Substitutions in a nanobody against a RelE/ParE family toxin

The target, a type II toxin-antitoxin system RelE/ParE family toxin from Nisaea, or possibly one domain of it: MKWRLEIDARAAKELRTFPADIKARILRIGELLTEFGPENVGQPHVRHLKDKLWEIRASGRDGIGRALYFITEGRRIVILSVFIKKTRKAPDRETAKAIKRMLDHG

The starting nanobody (VHH): QVQLQESGGGLVQPGGSLRLSCAASGSSISGHDVGWYRQAPGKQREPVAISVTGGSPIYAEPVKGRFTISRDNAQNKVYLQMNSLKPEDTAVYYCWLYYLSTMTKSWGQGTQVTVSS

Predicted structure:
């Protein structure tokens, strides 16, 4: 069974502004989720936030990139929002954004 | 231009152990994701284990708890310790190195592992 990685169009736009190393690492961890299955990829690469929402953590020279994602029917892994933050906690604003976008993907 | 050479494959009985080695030359493995895929006869090549730069290793479900990947950046080598081997582990095992900048893999030639009573 193959997993698929999808990126919300708005998250893709956000990702285009990231430093190249952070963007590449986010996409690489997304690829690992599809190759190994999301249940087999754990900390420190990803962590559960709440309900269906998960976070990719990608270190780079100029900060830590974060991608909020969820797993949905049809073996789909959907990246909902991306941001760079120097703190460990995801901002409430970014979490709320991801949750709203999640509804668009089912 | 990394060149990868696997060794340590062979014939082993069920329940046995093998240690695969992958020697890299032409480029350093430091800073790269490196790992192992395998391909059994008549099947698609499948992931086994990956040593992720700056992170914990990832294992495919069938090998969790039995296989351990490690690397030695100073010796430019990658290892796969394979314990509690099963006939289902019979395959050609390939070492690989990932280039993040181009999103491509370089592959070794493969080493045969046969688990049979």
């Amino acid at each position: 069974m193959k997993w698929r990685l999808e990126i919300d169009a708005r998250a893709a736009k956000e990702l285009r502004t990231f430093p190249a190393d952070i963007k590449a690492r986010i996409l690489r961890i997304g690829e690992l989720l599809t190759e190994f299955g999301p249940e087999n990829v754990g900390q420190p690469h990803v962590r559960h936030l709440k309900d269906k929402l998960w976070e990719i953590r990608a270190s780079g020279r100029d900060g830590i990139g974060r991608a909020l994602y969820f797993i949905t029917e049809g073996r789909r892994i959907v990246i909902l929002s991306v941001f760079i933050k120097k703190t460990r906690k995801a901002p409430d604003r970014e979490t709320a954004k991801a949750i709203k976008r999640m509804l668009d993907h089912g | 231009q990394v060149q990868l050479q696997e060794s340590g494959g062979g014939l082993v009985q069920p329940g046995g152990s093998l240690r695969l080695s992958c020697a890299a030359s032409g480029s350093s493995i430091s800073g790269h994701d490196v790992g192992w895929y395998r391909q059994a006869p008549g099947k698609q090549r499948e992931p086994v284990a990956i040593s992720v730069t700056g992170g914990s290793p990832i294992y495919a479900e069938p090998v969790k708890g039995r296989f351990t990947i490690s690397r030695d950046n100073a010796q430019n080598k990658v290892y796969l310790q394979m314990n509690s081997l099963k006939p289902e582990d019979t395959a050609v095992y390939y070492c690989w190195l990932y280039y993040l900048s181009t999103m491509t893999k370089s592959w070794g030639q493969g080493t045969q592992v046969t688990v049979s009573s």

The site on the target is a helical stretch from Ala24 to Asn40 and the following loop through His45. It offers basic residues (Arg25, Arg28), acidic ones (Glu31, Glu35) and hydrophobic ones (Leu27, Leu32, Phe36, Val41). Numbering is sequential along each chain and follows no antibody scheme. The structures and all effects on binding are computed estimates, presumably reasonable, but not measurements. Each design makes substitutions in the baseline, the best nanobody so far.

1. Val52 in CDR2 rests against target His45. Would Val52Thr help or hurt the interaction? Neither, really, according to the prediction, so the baseline stays. Threonine keeps the His45 contact, probably because it has nearly the same size and branched shape as valine.

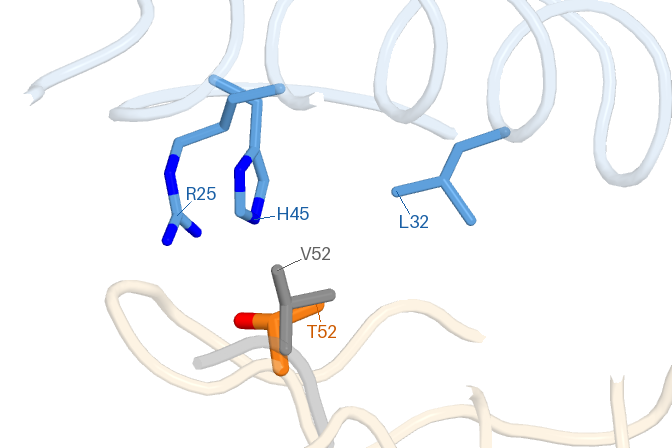
Val52Thr near target Arg25, Leu32 and His45, with the old side chain gray, the new one orange and target residues blue. Throughout, dashed lines are the polar contacts of just the one model drawn; the description keeps to bonds found in a majority of the models.

2. Tyr59 in CDR2 only grazes target Phe36 and Asn40. How does the Tyr59Phe variant compare with the baseline in affinity? It is predicted to match closely, and is not kept. Phenylalanine is just as peripheral, which suggests that the hydroxyl contributes little. Elsewhere, binder Trp96 settles against target Arg28.

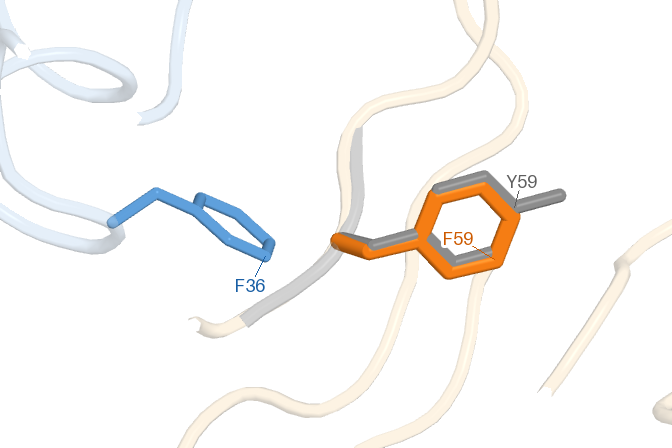
Tyr59Phe beside target Phe36.

3. Asp33 in CDR1 forms salt bridges with target Arg25 and Arg28. Would Asp33Asn count as affinity maturation? No, it erodes predicted affinity severely and is dropped. The variant has no reliable bound arrangement. Asparagine is about the size of aspartate but neutral, so the negative charge facing the two arginines is probably what matters.

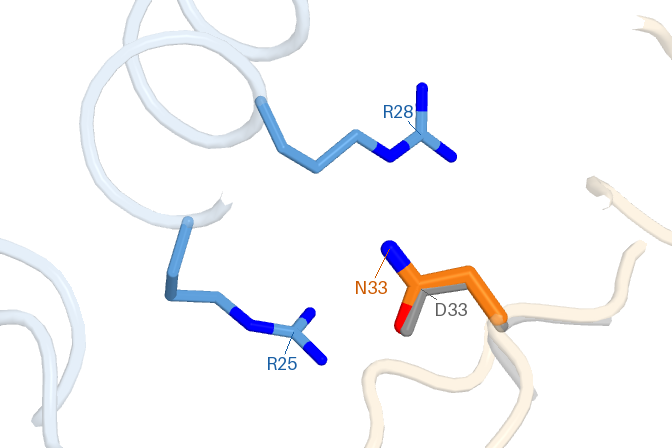
Asp33Asn laid onto the baseline's pose, with target Arg25 and Arg28.

4. Ile50 in CDR2 lies against target Leu32 and Phe36. Would Ile50Leu help or hurt? It is predicted to hurt, and isoleucine stays. Leucine touches the same two residues, so the contacts do not explain the loss. Moving the branch along the side chain may spoil a close fit.

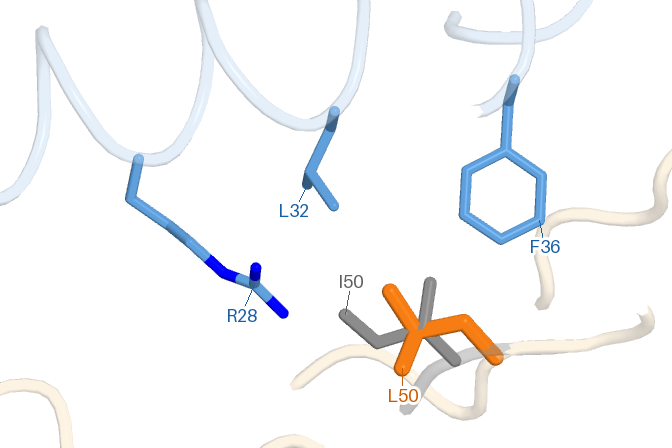
Ile50Leu with target Arg28, Leu32 and Phe36.

5. In CDR2, Val52 touches target His45, while Gly55 barely reaches target Pro44 and His45. How does Val52Ile/Gly55Asp compare with the baseline? Its predicted affinity falls short, and both substitutions are discarded. Ile52 keeps the His45 contact, and Asp55 now presses on Pro44 and His45. The added bulk or the loss of glycine's backbone freedom could be responsible, but the two changes cannot be separated.

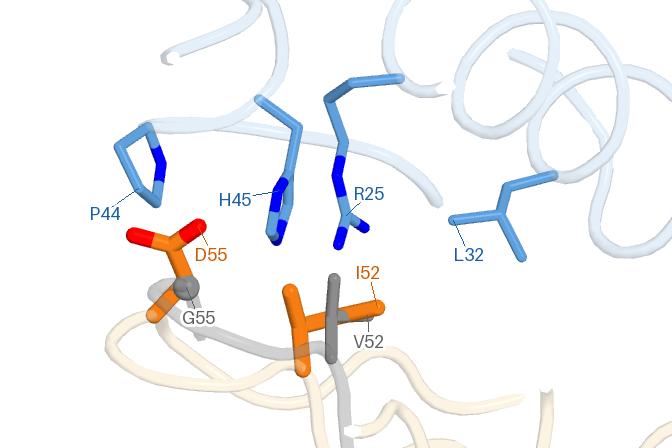
Val52Ile/Gly55Asp with target Arg25, Leu32, Pro44 and His45.

6. Lys105 in CDR3 pairs with target Glu35 but also sits near the like charge of target Arg28. Does Lys105Arg mature affinity? No, computed affinity stays flat, and lysine remains. Arginine keeps both the salt bridge and the unfavorable neighbor, so the balance presumably changes little.

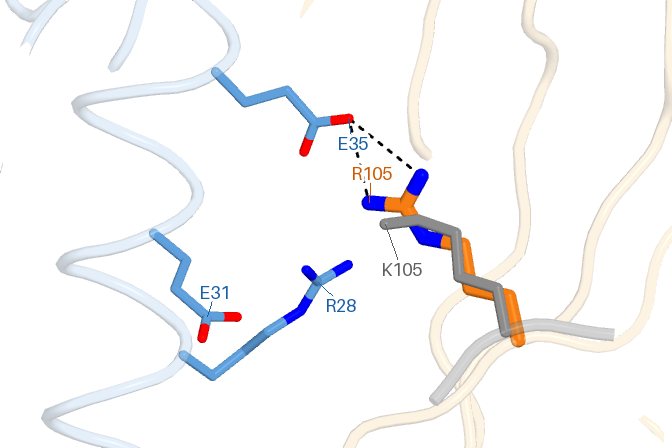
Lys105Arg with target Arg28, Glu31 and Glu35.

7. Tyr98 in CDR3 leans on target Arg28 and hydrogen-bonds to target Glu31. Would Tyr98Val help or hurt? Neither, in the prediction, and the baseline is unchanged. Valine still touches Arg28 but loses the hydrogen bond. Its neighbors may compensate: binder Met103 reaches Arg28, and binder Lys105 pairs with Glu31 and is no longer close to Arg28.

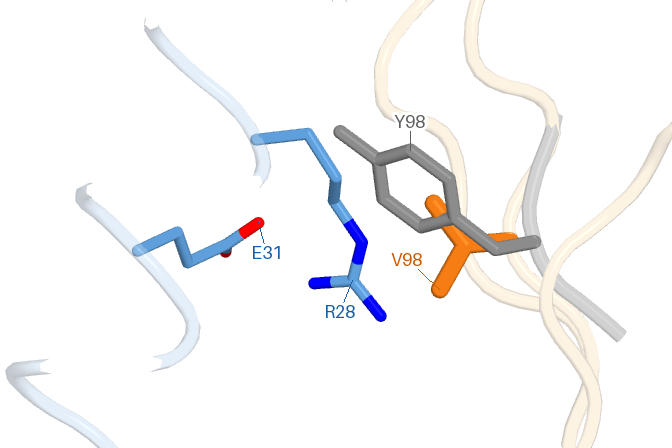
Tyr98Val with target Arg28 and Glu31.

8. Ser56 in CDR2 makes a backbone hydrogen bond to target His45. Where does Ser56Ala stand against the baseline? It outperforms it in predicted affinity and becomes the new baseline. Alanine keeps the same bond, which needs no side-chain hydroxyl. No new contact appears to explain the gain.

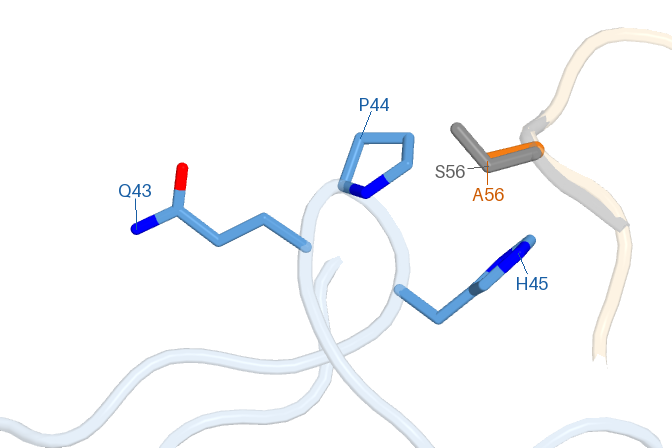
Ser56Ala with target Gln43, Pro44 and His45.

9. In CDR2, Ile50 contacts target Leu32 and Phe36, and Gly55 skims target Pro44 and His45. Is Ile50Phe/Gly55Asn an affinity-maturing change? No, predicted affinity drops sharply, and the pair is rejected. Phe50 adds target Arg28 to its contacts, and Asn55 lies against Pro44 and His45. CDR3 also shifts: Trp96 gains target Arg28 while Leu100 loses it, Met103 reaches target Ala24, and Lys105 pairs with target Glu31. The larger ring may crowd the interface, though Asn55 could share the blame.

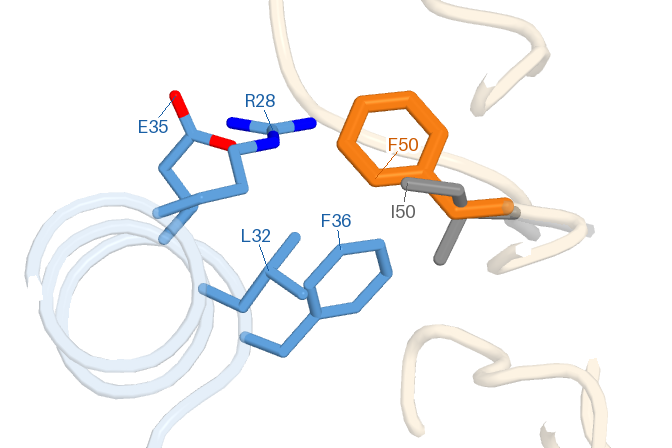
Ile50Phe with target Arg28, Leu32, Glu35 and Phe36.

10. Binder Asp33 bridges target Arg25 and Arg28. Would Asp33Pro help or hurt? It is predicted to hurt badly and is set aside. The complex cannot be modelled with confidence. Proline, like asparagine, removes the charge, and it may also distort CDR1.

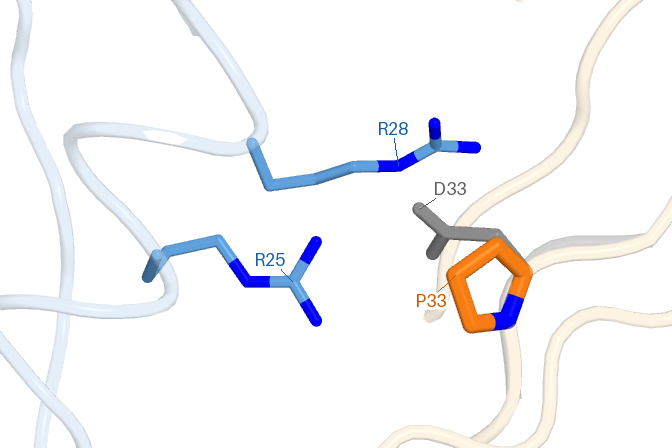
Asp33Pro laid onto the baseline's pose, with target Arg25 and Arg28.

11. Binder Ile50 sits on target Leu32 and Phe36. How does Ile50Met measure up to the baseline? It falls short in computed affinity, so Ile50 is retained. Methionine touches Phe36 but not Leu32. Since leucine keeps both contacts and also loses ground, isoleucine's compact shape, branched near the backbone, seems to matter more than hydrophobicity alone.

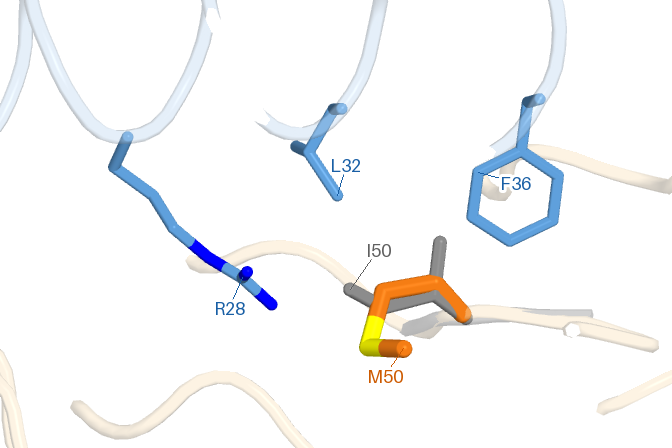
Ile50Met with target Arg28, Leu32 and Phe36.

12. Ala56 in CDR2 bonds to target His45 through the backbone, and Trp96 in CDR3 hardly touches target Arg28. Would Ala56Thr/Trp96Phe mature affinity? No, predicted affinity stays level, and neither is adopted. Thr56 keeps the His45 bond, touches target Pro44 and hydrogen-bonds to the backbone of target Gln43, while Phe96 remains marginal. Binder Met103 gains target Leu27, and binder Lys105 pairs with target Glu31. These extra contacts either count for little or are offset by costs they do not reveal.

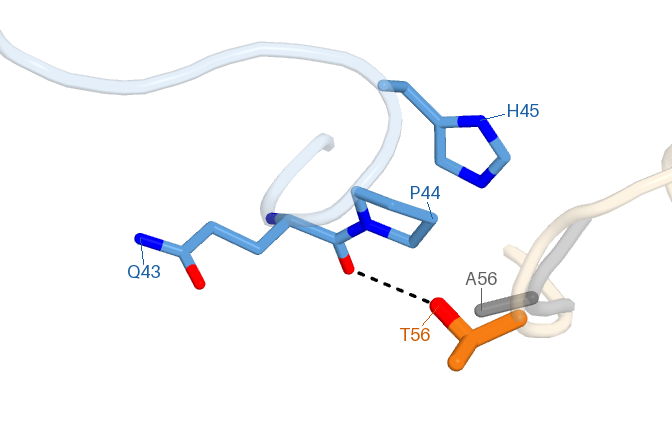
Ala56Thr with target Gln43, Pro44 and His45.

13. Binder Asp33 pairs with target Arg25 and Arg28, and Leu100 in CDR3 rests on target Ala24 and Arg28. Would Asp33Gly/Leu100Gln help or hurt? The prediction is that it hurts greatly, and the baseline stands. No dependable binding geometry emerges. Losing the charge at 33 could account for this, as with asparagine and proline, so little can be learned about Gln100.

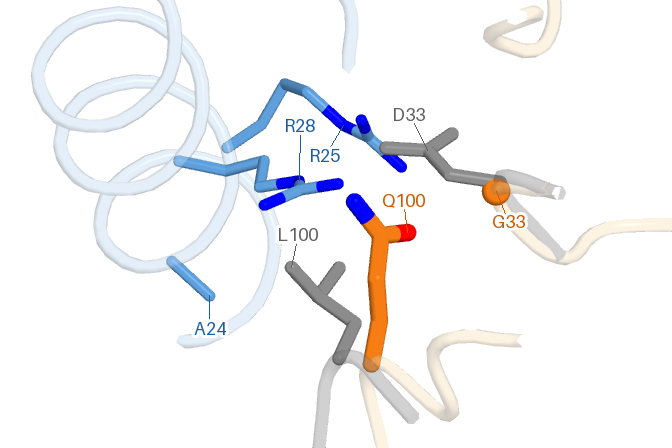
Asp33Gly/Leu100Gln laid onto the baseline's pose, with target Ala24, Arg25 and Arg28.

14. Binder Asp33 reaches both target Arg25 and Arg28, while binder Gly55 brushes target Pro44 and His45. How does Asp33Glu/Gly55Asp compare with the baseline? It is expected to bind less well and is not carried forward. Glu33 pairs with Arg28 only, and Asp55 again lies on Pro44 and His45. Keeping the charge seems to preserve a bound arrangement, but either substitution could cause the loss.

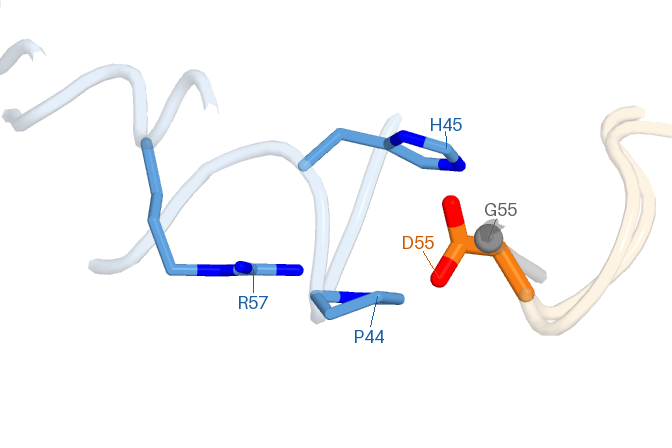
Gly55Asp with target Pro44, His45 and Arg57.

15. Thr53 in CDR2 just grazes target Arg25, one of the two arginines held by binder Asp33. Would Asp33Glu/Thr53Ile be considered affinity-maturing? No, it erodes predicted affinity and is dropped. Ile53 stays peripheral, and Glu33 again bridges only to target Arg28. Binder Ile50 and Ile58 lose target Leu32, while binder Lys105 pairs with target Glu31. Glutamate is never tried alone, but both designs suggest that its extra length suits the arginine pair poorly.

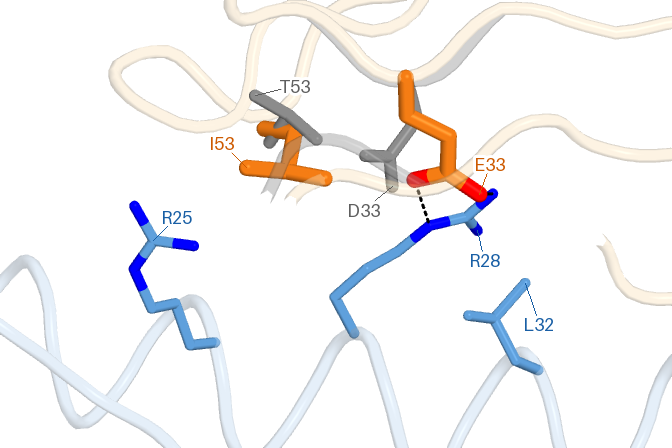
Asp33Glu/Thr53Ile with target Arg25, Arg28 and Leu32.

16. Leu100 in CDR3 makes nonpolar contact with target Ala24 and Arg28. Would Leu100Asp help or hurt? It is predicted to help, and it joins Ala56 in the new baseline. Aspartate trades that packing for a salt bridge with target Arg25. This basic patch apparently gains more from a second carboxylate than from a hydrophobic side chain.

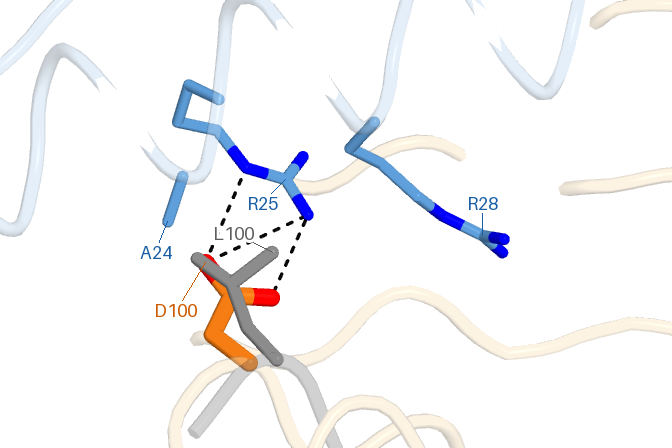
Leu100Asp with target Ala24, Arg25 and Arg28.

17. Binder Ala56 holds target His45 by a backbone hydrogen bond, and binder Trp96 sits at the fringe of target Arg28. How does Ala56Ser/Trp96Asp compare with the baseline? It comes out ahead in predicted affinity, and both substitutions are kept. Ser56 retains the His45 bond, and Asp96 has no lasting target contact. Elsewhere, binder Asp33, Tyr37 and Met103 gain packing against target Arg28, Glu35 and Leu27, respectively. Serine trailed alanine earlier, so Asp96 is the likelier contributor, perhaps by attracting the arginines from a distance or by freeing space, but it is not tested alone.

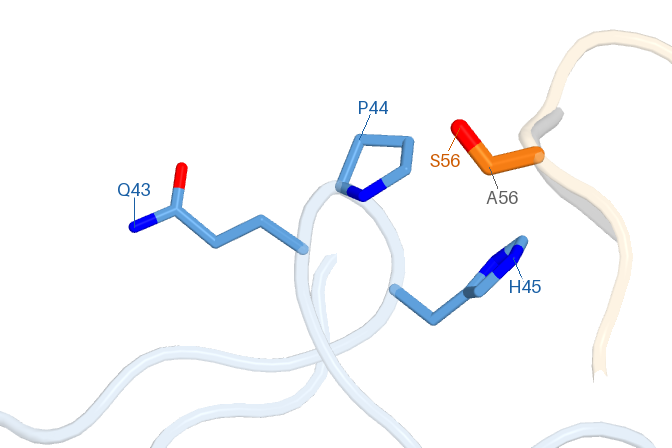
Ala56Ser with target Gln43, Pro44 and His45.

Design 17 is the best overall, with a confidently modelled interface and predicted binding far better than at the start. Since position 56 has returned to serine, it differs from the starting nanobody only by Trp96Asp/Leu100Asp.

The final sequence: QVQLQESGGGLVQPGGSLRLSCAASGSSISGHDVGWYRQAPGKQREPVAISVTGGSPIYAEPVKGRFTISRDNAQNKVYLQMNSLKPEDTAVYYCDLYYDSTMTKSWGQGTQVTVSS

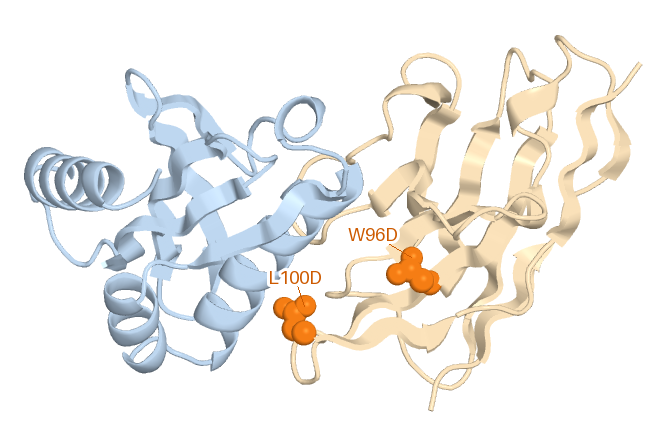
The final complex, with the target pale blue, the binder pale orange and side chains that differ from the start as orange spheres.

The predictions favor a binder that brings negative charge to target Arg25 and Arg28. Aspartate at binder position 33 reaches both, and aspartate at 100 adds a bridge to Arg25. Aspartate at 96 may contribute indirectly. Beside this patch, a positive side chain at 105, lysine or arginine, complements target Glu35, and in the final design Lys105 also reaches Glu31.

The target's hydrophobic surface around Phe36 favors isoleucine at binder position 50. Binder Ile58, which covers target Leu32, Phe36, Val41 and His45, completes this region with framework residues Pro47 and Ala60. These three are never varied, and neither are the framework hydrogen bonds from Tyr37 to target Glu35 and from Lys64 to target Asn40. At target His45, valine or threonine serves at binder position 52, and a small residue at 56 keeps the backbone bond. Positions 59 and 98 tolerate the substitutions tried.

The predictions argue most strongly against a neutral residue at 33, and also against leucine or methionine at 50. Glutamate at 33, phenylalanine at 50 and replacements for Gly55 appear only in losing pairs, so they are best avoided too, with less certainty. Added contacts alone are a poor guide here, and matching charge and shape is what the predictions reward.